The target is a bacterial Trm112 family protein.

Target sequence: MFDYKLLDILCCPETRGRLAVADDALLSLLNKAIAAGTLKNAAGEKISEPLTEALVNEAGSRAYVVRDGIPVLLSDEAVLLPLEG

Starting minibinder sequence: SNVIAAAKRFVRTAGDIAGMIGDPIGEPDLEKAIKMVKILINMAKDLIKEVKKDKKSSKKEKKQGLKALRITKKDLKAFLKFVKARLAAVENN

Here is the predicted structure of the unmutated complex.
């Protein structure tokens, strides 16, 4: 589990904006898309593993998955928001 | 394999997080930065152990993954010294 006290030293790799913890509603939305096989990152690659944690930029335009306790802060692996469909 | 994919993802993400620490927005909390770099070093150590134990990946994949993780760990340790030196300089000014 990522230590959220460290969020303020991280930023959105695309916008350089602040990051916040994705709430349960956003996680549920993402996990429903994962289960449906429709969630893709900005590079167009399918995201297949369910999420227990994610971050979202302050603009609400990009989400970043957390894997193995570390945020994947890579612009090409971001989930663009809002989801299509 | 899952372990090799995790190692590759970690190497990319650790570099990006180190970049954020090295070019921060505003005045950085250098103590939090040090904590973050120590976490990344420990994750590199743990991933090296997991790649060595992995039986699902080819010898070539394991060799490449270990090389990348060891370079990343070495770079993170050097970066940790840099961030600590930055903190010491700030505290003395």
């Amino acid at each position: 589990m990522f230590d959220y006290k460290l969020l303020d030293i991280l930023c959105c790799p695309e916008t350089r904006g602040r990051l916040a913890v994705a709430d349960d509603a956003l996680l549920s939305l993402l996990n429903k898309a994962i289960a449906a096989g429709t969630l893709k990152n900005a590079a167009g690659e399918k995201i297949s593993e369910p999420l227990t944690e994610a971050l979202v930029n302050e603009a609400g335009s990009r989400a970043y998955v957390v894997r193995d306790g570390i945020p994947v802060l890579l612009s090409d692996e971001a989930v663009l928001l809002p989801l299509e469909g | 394999s899952n372990v090799i994919a995790a190692a590759k993802r970690f190497v990319r993400t650790a570099g990006d997080i180190a970049g954020m620490i090295g070019d921060p927005i505003g005045e950085p909390d250098l103590e939090k930065a040090i904590k973050m770099v120590k976490i990344l070093i420990n994750m590199a150590k743990d991933l090296i152990k997991e790649v060595k134990k992995d039986k699902k990946s080819s010898k070539k994949e394991k060799k490449q993954g270990l090389k990348a993780l060891r370079i990343t760990k070495k770079d993170l340790k050097a970066f940790l010294k840099f961030v600590k030196a930055r903190l010491a300089a700030v505290e003395n000014n």

All structures and effects on binding described here come from computation, and none has been measured experimentally.

## Variant 1: M43R

Honestly, the M43R mutant looks like a large improvement in predicted binding. Met43, on the binder's second helix, only rests against target Ile70. Arginine keeps that contact with its long side chain and adds a salt bridge to target Asp68, a good match for a spot where an acid sits beside a hydrophobic residue.

Binder Arg9 also picks up a salt bridge to target Glu77, and binder Thr13 hydrogen bonds to the target backbone at Pro71 and Leu73, so the benefit may not all be local. This becomes the current lead.

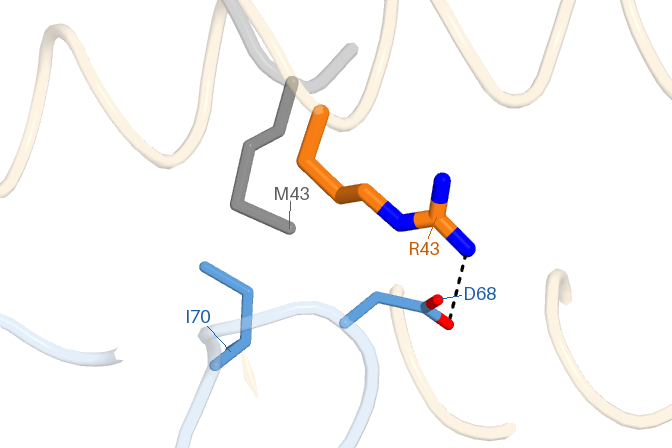
M43R beside target Asp68 and Ile70, with the old side chain in gray, the new one in orange and target residues in blue. Dashes in these pictures mark polar contacts in a single prediction; the text goes by what most predictions agree on, which may be fewer bonds.

## Variant 2: K35L

K35L is predicted to be binding-neutral. Binder Lys35, on the second helix, pairs with target Asp3 and lies against target Leu6. Leucine gives up the salt bridge but keeps the nonpolar contact, which suggests that this particular charge pair contributes little. The current lead keeps its lysine.

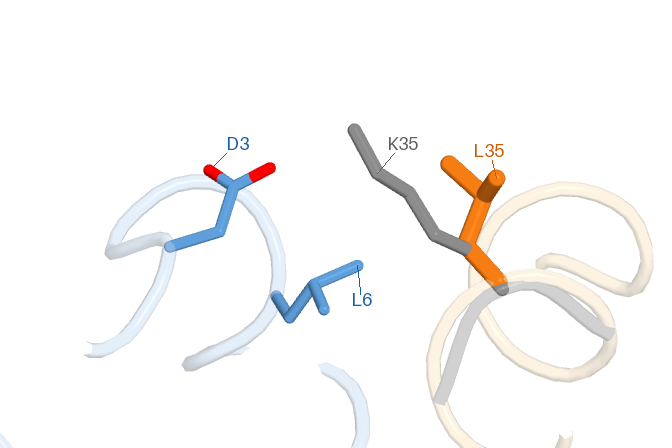
K35L with target Asp3 and Leu6.

## Variant 3: I21V/K32E

The modelled effect of I21V/K32E on binding is strongly detrimental. On the binder's first helix, the smaller Val21 still reaches target Ile9. On the second, Lys32 had a salt bridge to target Asp8, a hydrogen bond to the backbone of target Lys5, and contacts with target Leu6 and Ile9. Glutamate loses these and puts a negative charge near target Asp3, while binder Met20, Lys35 and Met36 also lose some packing.

Charge reversal is the likelier culprit, although neither replacement is tested alone. Both are dropped.

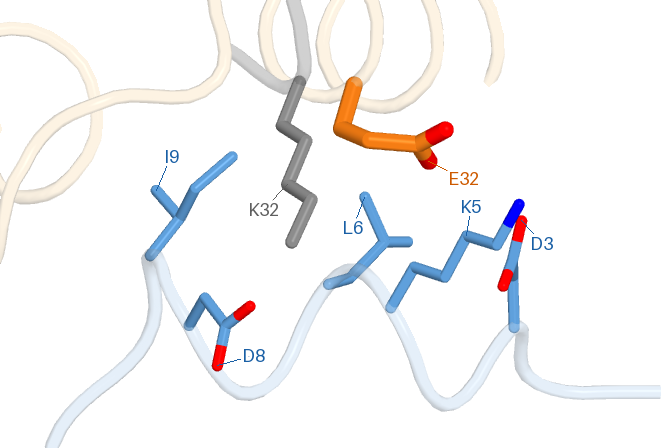
K32E with target Asp3, Lys5, Leu6, Asp8 and Ile9.

## Variant 4: P28I

For the P28I variant, the predicted strength of binding stays about the same. Pro28 sits in the loop between the binder's first two helices and has no consistent contact with the target. Isoleucine reaches target Ile9, but that extra hydrophobic contact is apparently too little to matter alone. The current lead is unchanged.

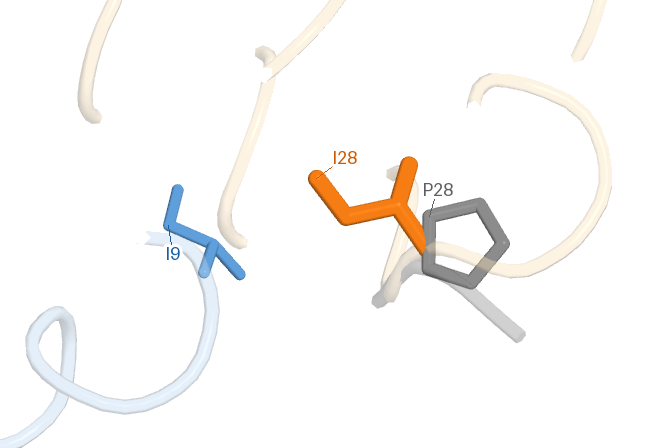
P28I with target Ile9.

## Variant 5: M20Y

Relative to the current lead, M20Y is expected to be detrimental to binding. Binder Met20, on the first helix, nestles among target Leu10, Cys11, Pro13 and Leu73. Tyrosine keeps the first two but trades the others for target Ile9 and Arg16, and binder Ile21 loses touch with target Ile9. A flexible methionine probably follows this surface better than a rigid ring, and Met20 stays.

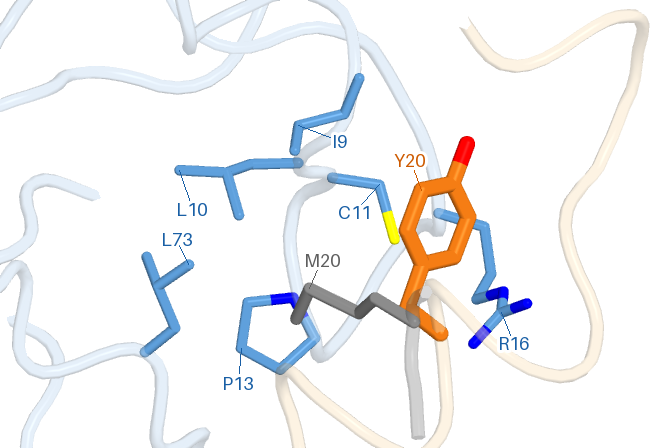
M20Y with target Ile9, Leu10, Cys11, Pro13, Arg16 and Leu73.

## Variant 6: K35Q

The K35Q mutant looks like a wash in the predictions. Glutamine still touches target Leu6 but cannot form the salt bridge with target Asp3. With both a nonpolar and a neutral polar replacement tolerated, the charge at binder position 35 seems optional. The replacement is not carried forward.

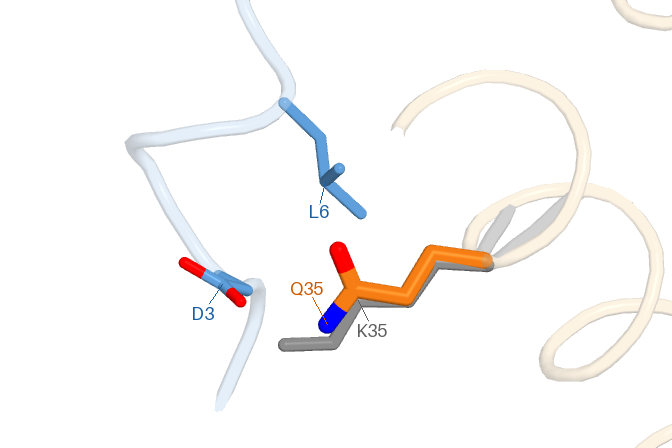
K35Q with target Asp3 and Leu6.

## Variant 7: R43K

R43K is computed to be neutral for binding. Lysine preserves both the salt bridge to target Asp68 and the contact with target Ile70. The useful feature here therefore appears to be a positive charge on a long aliphatic stem, which either residue supplies. The current lead retains Arg43.

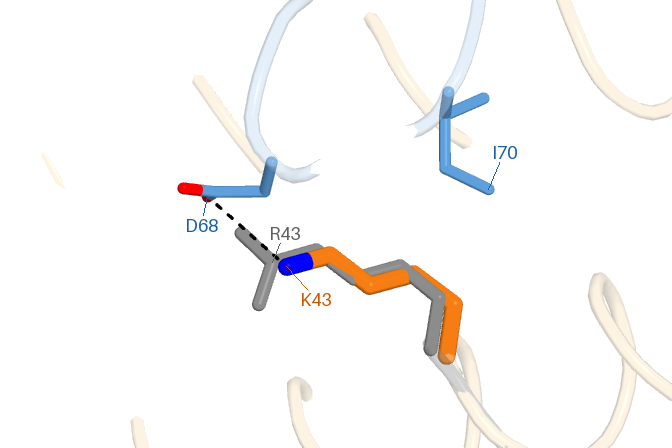
R43K with target Asp68 and Ile70.

## Variant 8: I17A

The predicted effect of I17A on binding is unfavorable. Binder Ile17 extends from the first helix to target Leu10, and alanine is too short to hold that contact. The binder's Arg9 salt bridge and Thr13 hydrogen bonds also disappear.

New backbone hydrogen bonds, from binder Gly19 to target Arg16 and from binder Gly22 to target Ile9, do not make up the difference. The isoleucine's bulk may help seat the whole helix, and it stays.

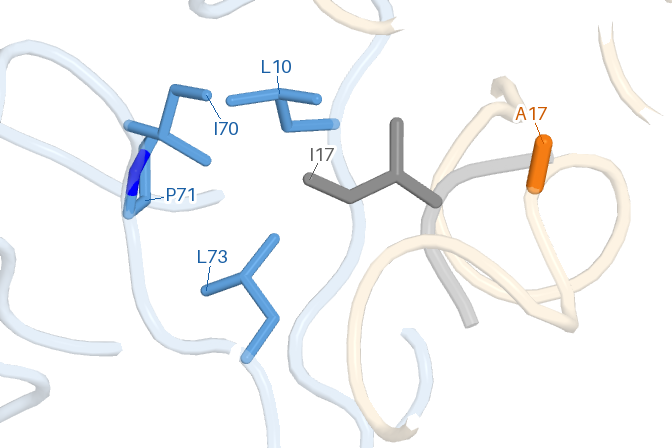
I17A with target Leu10, Ile70, Pro71 and Leu73.

## Variant 9: R12F/D23L

For the R12F/D23L variant, the modelled strength of binding shrinks. Both positions are on the binder's first helix. Phenylalanine keeps Arg12's contact with target Leu74 but forfeits its salt bridge to target Asp76. Binder Asp23 had a backbone hydrogen bond to target Arg16, whereas Leu23 makes no lasting contact. Either lost polar interaction could be responsible, and the pair is set aside.

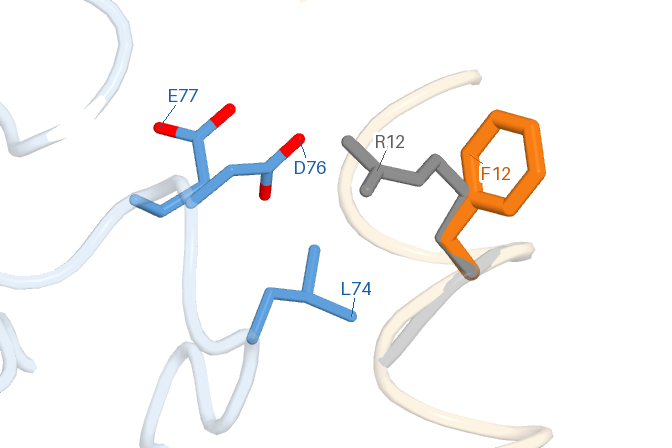
R12F with target Leu74, Asp76 and Glu77.

## Variant 10: P24R/P28I

Compared with the current lead, P24R/P28I is predicted to be beneficial for binding. Neither binder proline engages the target consistently. Arg24, at the end of the binder's first helix, now hydrogen bonds to the backbone of target Asp8 and Ile9, while binder Ile28 leans on that same Ile9. Binder Thr13 loses its hydrogen bonds to the target backbone and comes to rest against target Val72.

Since P28I alone is neutral, the gain probably depends on P24R, by itself or together with the isoleucine. Both replacements enter the current lead.

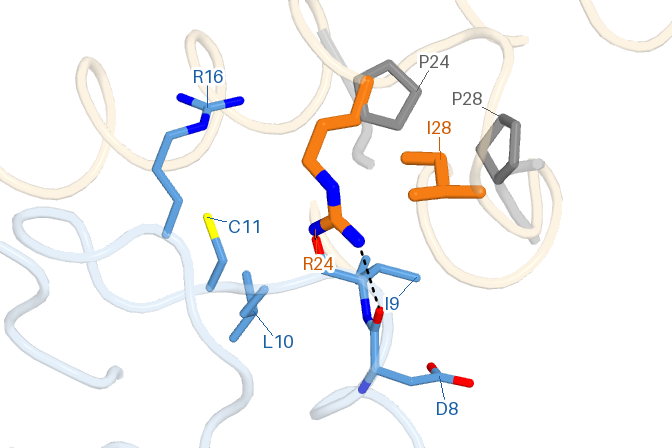
P24R/P28I with target Asp8, Ile9, Leu10, Cys11 and Arg16.

## Variant 11: R12F/R43N

Honestly, the R12F/R43N mutant looks like a step backward for predicted binding. Binder Phe12 still meets target Leu74 and binder Asn43 still meets target Ile70, but the salt bridges to target Asp76, Glu77 and Asp68 are gone. The cost cannot be divided between the replacements, though it suggests that packing alone is not enough near these acids. Both arginines stay.

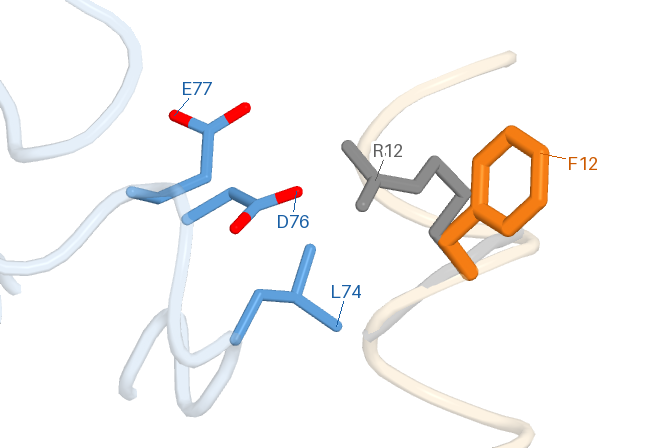
R12F beside target Leu74, Asp76 and Glu77.

## Variant 12: I28G/I39W

I28G/I39W is a large loss for computed binding. Glycine removes the binder loop's contact with target Ile9 and may loosen the loop. On the second helix, binder Ile39 only grazes target Leu6 and Ile70, while tryptophan presses against target Gly69 and Ile70.

Binder Leu40 also loses target Ile70, and binder Lys35 loses its salt bridge. The big ring may be wedging the helix out of place, but its effect is not separated from the glycine's. Neither replacement is kept.

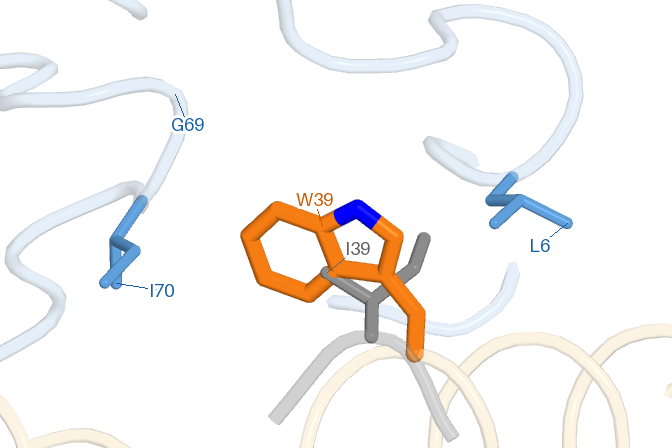
I39W with target Leu6, Gly69 and Ile70.

## Variant 13: D16V

The effect of D16V on binding is predicted to be favorable. Binder Asp16, on the first helix, lies against target Leu74. Valine only brushes target Pro13, Leu73 and Leu74, and binder Arg9 gains some packing against target Glu77, so the contacts offer little explanation. One possibility is that valine avoids the cost of stripping water from a carboxylate beside a nonpolar patch. Val16 joins the current lead.

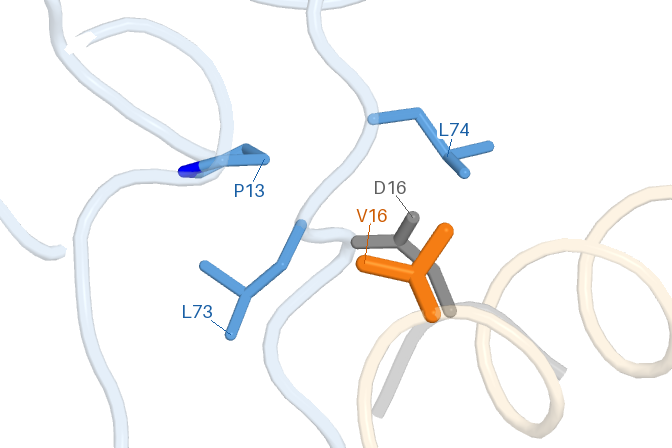
D16V with target Pro13, Leu73 and Leu74.

## Variant 14: K32H

For the K32H variant, the expected strength of binding persists. Histidine keeps the hydrogen bond to the backbone of target Lys5 and the contact with target Leu6, and it hydrogen bonds to target Asp8 in place of the salt bridge. Binder Asp29 ends up near that same acid, while binder Met20 and Ile21 gain packing. A hydrogen bond donor may thus be sufficient here. The current lead keeps Lys32.

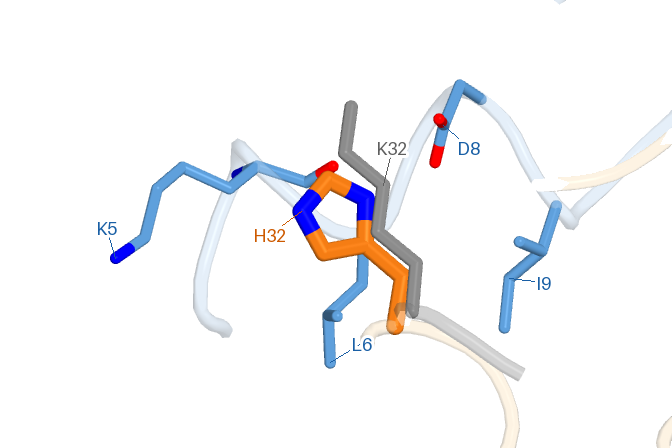
K32H with target Lys5, Leu6, Asp8 and Ile9.

## Variant 15: R24K

Against the current lead, R24K is predicted to be neutral for binding. Lysine loses the hydrogen bonds to the target backbone and merely skims the stretch from Asp8 to Cys11. Meanwhile, binder Met20 and Ile21 gain contacts with target Pro13 and Ile9, respectively.

The arginine's hydrogen bonds therefore look dispensable, and the earlier gain may owe more to adding a positive charge or removing proline. Arg24 remains in the binder.

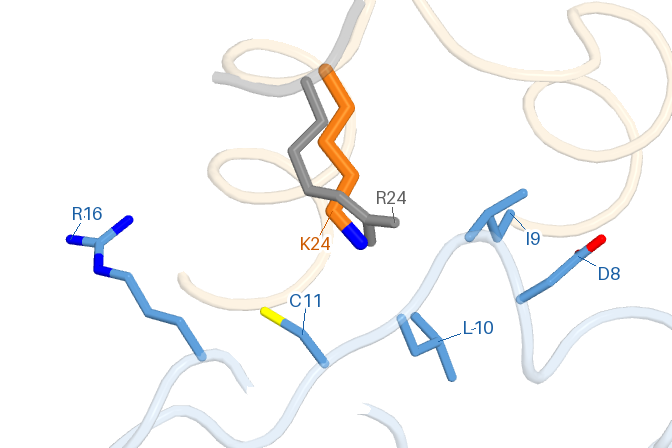
R24K with target Asp8, Ile9, Leu10, Cys11 and Arg16.

## Variant 16: M36L

In the model, the M36L mutant looks like an even trade. Binder Met36, on the second helix, contacts target Phe2, Leu6 and Ile9. Leucine keeps the last two and exchanges Phe2 for target Leu10, so this patch seems to accept either medium-sized hydrophobic side chain. The methionine stays.

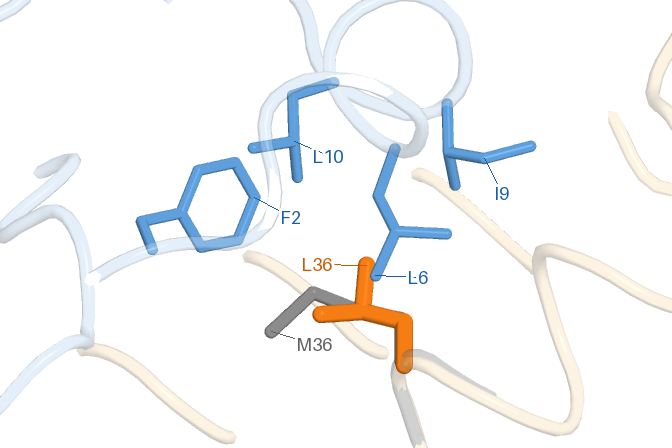
M36L with target Phe2, Leu6, Ile9 and Leu10.

## Variant 17: R9D/R43D

R9D/R43D is a predicted loss for binding. Binder Arg9, on the first helix, lies across target Val72 and pairs with target Glu77. Aspartate loses both interactions and faces that glutamate with a like charge. Binder Asp43 keeps target Ile70 but cannot pair with target Asp68. Both reversals plausibly hurt, in unknown proportion, and neither is adopted.

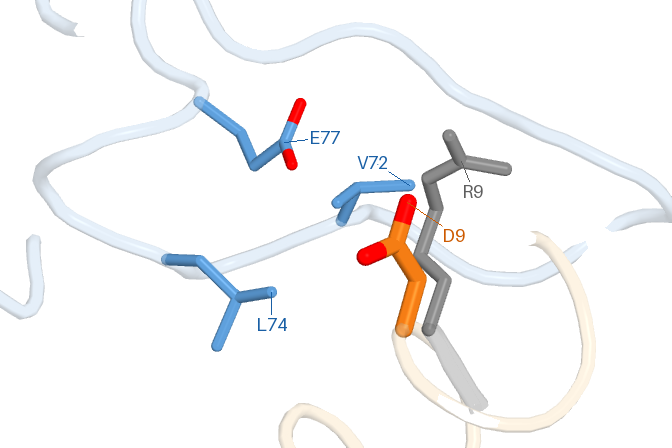
R9D with target Val72, Leu74 and Glu77.

## Variant 18: R9K

The computed effect of R9K on binding is neutral. Lysine reproduces the contact with target Val72 and the salt bridge to target Glu77. As at binder position 43, either long basic residue appears to serve, and the current lead keeps its arginine.

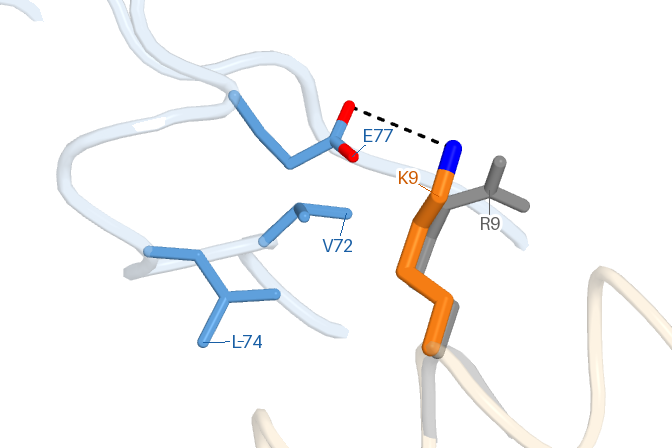
R9K with target Val72, Leu74 and Glu77.

## The final design and what the target favors

The best design overall is variant 13, which carries D16V/P24R/P28I/M43R. It is predicted to bind far better than the starting design, and its interface is modelled with confidence.

Final sequence: SNVIAAAKRFVRTAGVIAGMIGDRIGEIDLEKAIKMVKILINRAKDLIKEVKKDKKSSKKEKKQGLKALRITKKDLKAFLKFVKARLAAVENN

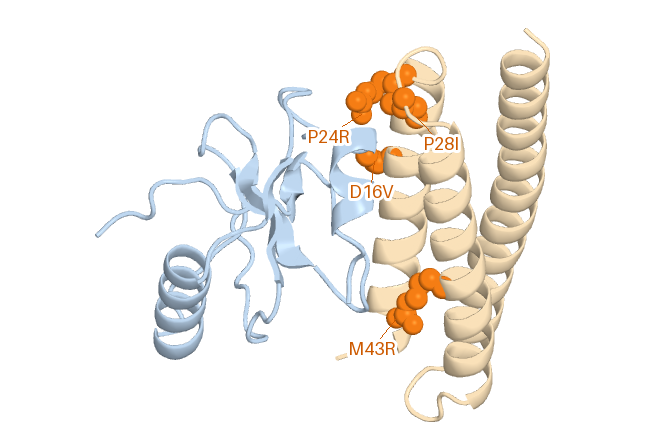
The whole final complex, with the target in pale blue, the binder in pale orange and side chains that differ from the start as orange spheres.

The predictions favor a binder that covers the target's hydrophobic surface with aliphatic side chains and methionines. Binder Ile17 and Met20 cover target Leu10 and Leu73, methionine or leucine at binder position 36 meets target Leu6 and Ile9, and valine is preferred to aspartate at binder position 16.

Around that core, they favor long basic side chains facing the target's acids: arginine or lysine at binder positions 43 and 9 for target Asp68 and Glu77, and probably arginine at binder position 12 for target Asp76. Binder position 24 does well with either basic residue alongside Ile28, position 32 accepts lysine or histidine as a hydrogen bond donor, and position 35 can do without its charge.

In the binder, the predictions argue against cutting Ile17 down to alanine or putting tyrosine at position 20. On the less direct evidence of paired replacements, they also disfavor acids at positions 9, 32 and 43, giving up the salt bridges at positions 12 and 43, and combining glycine at 28 with tryptophan at 39.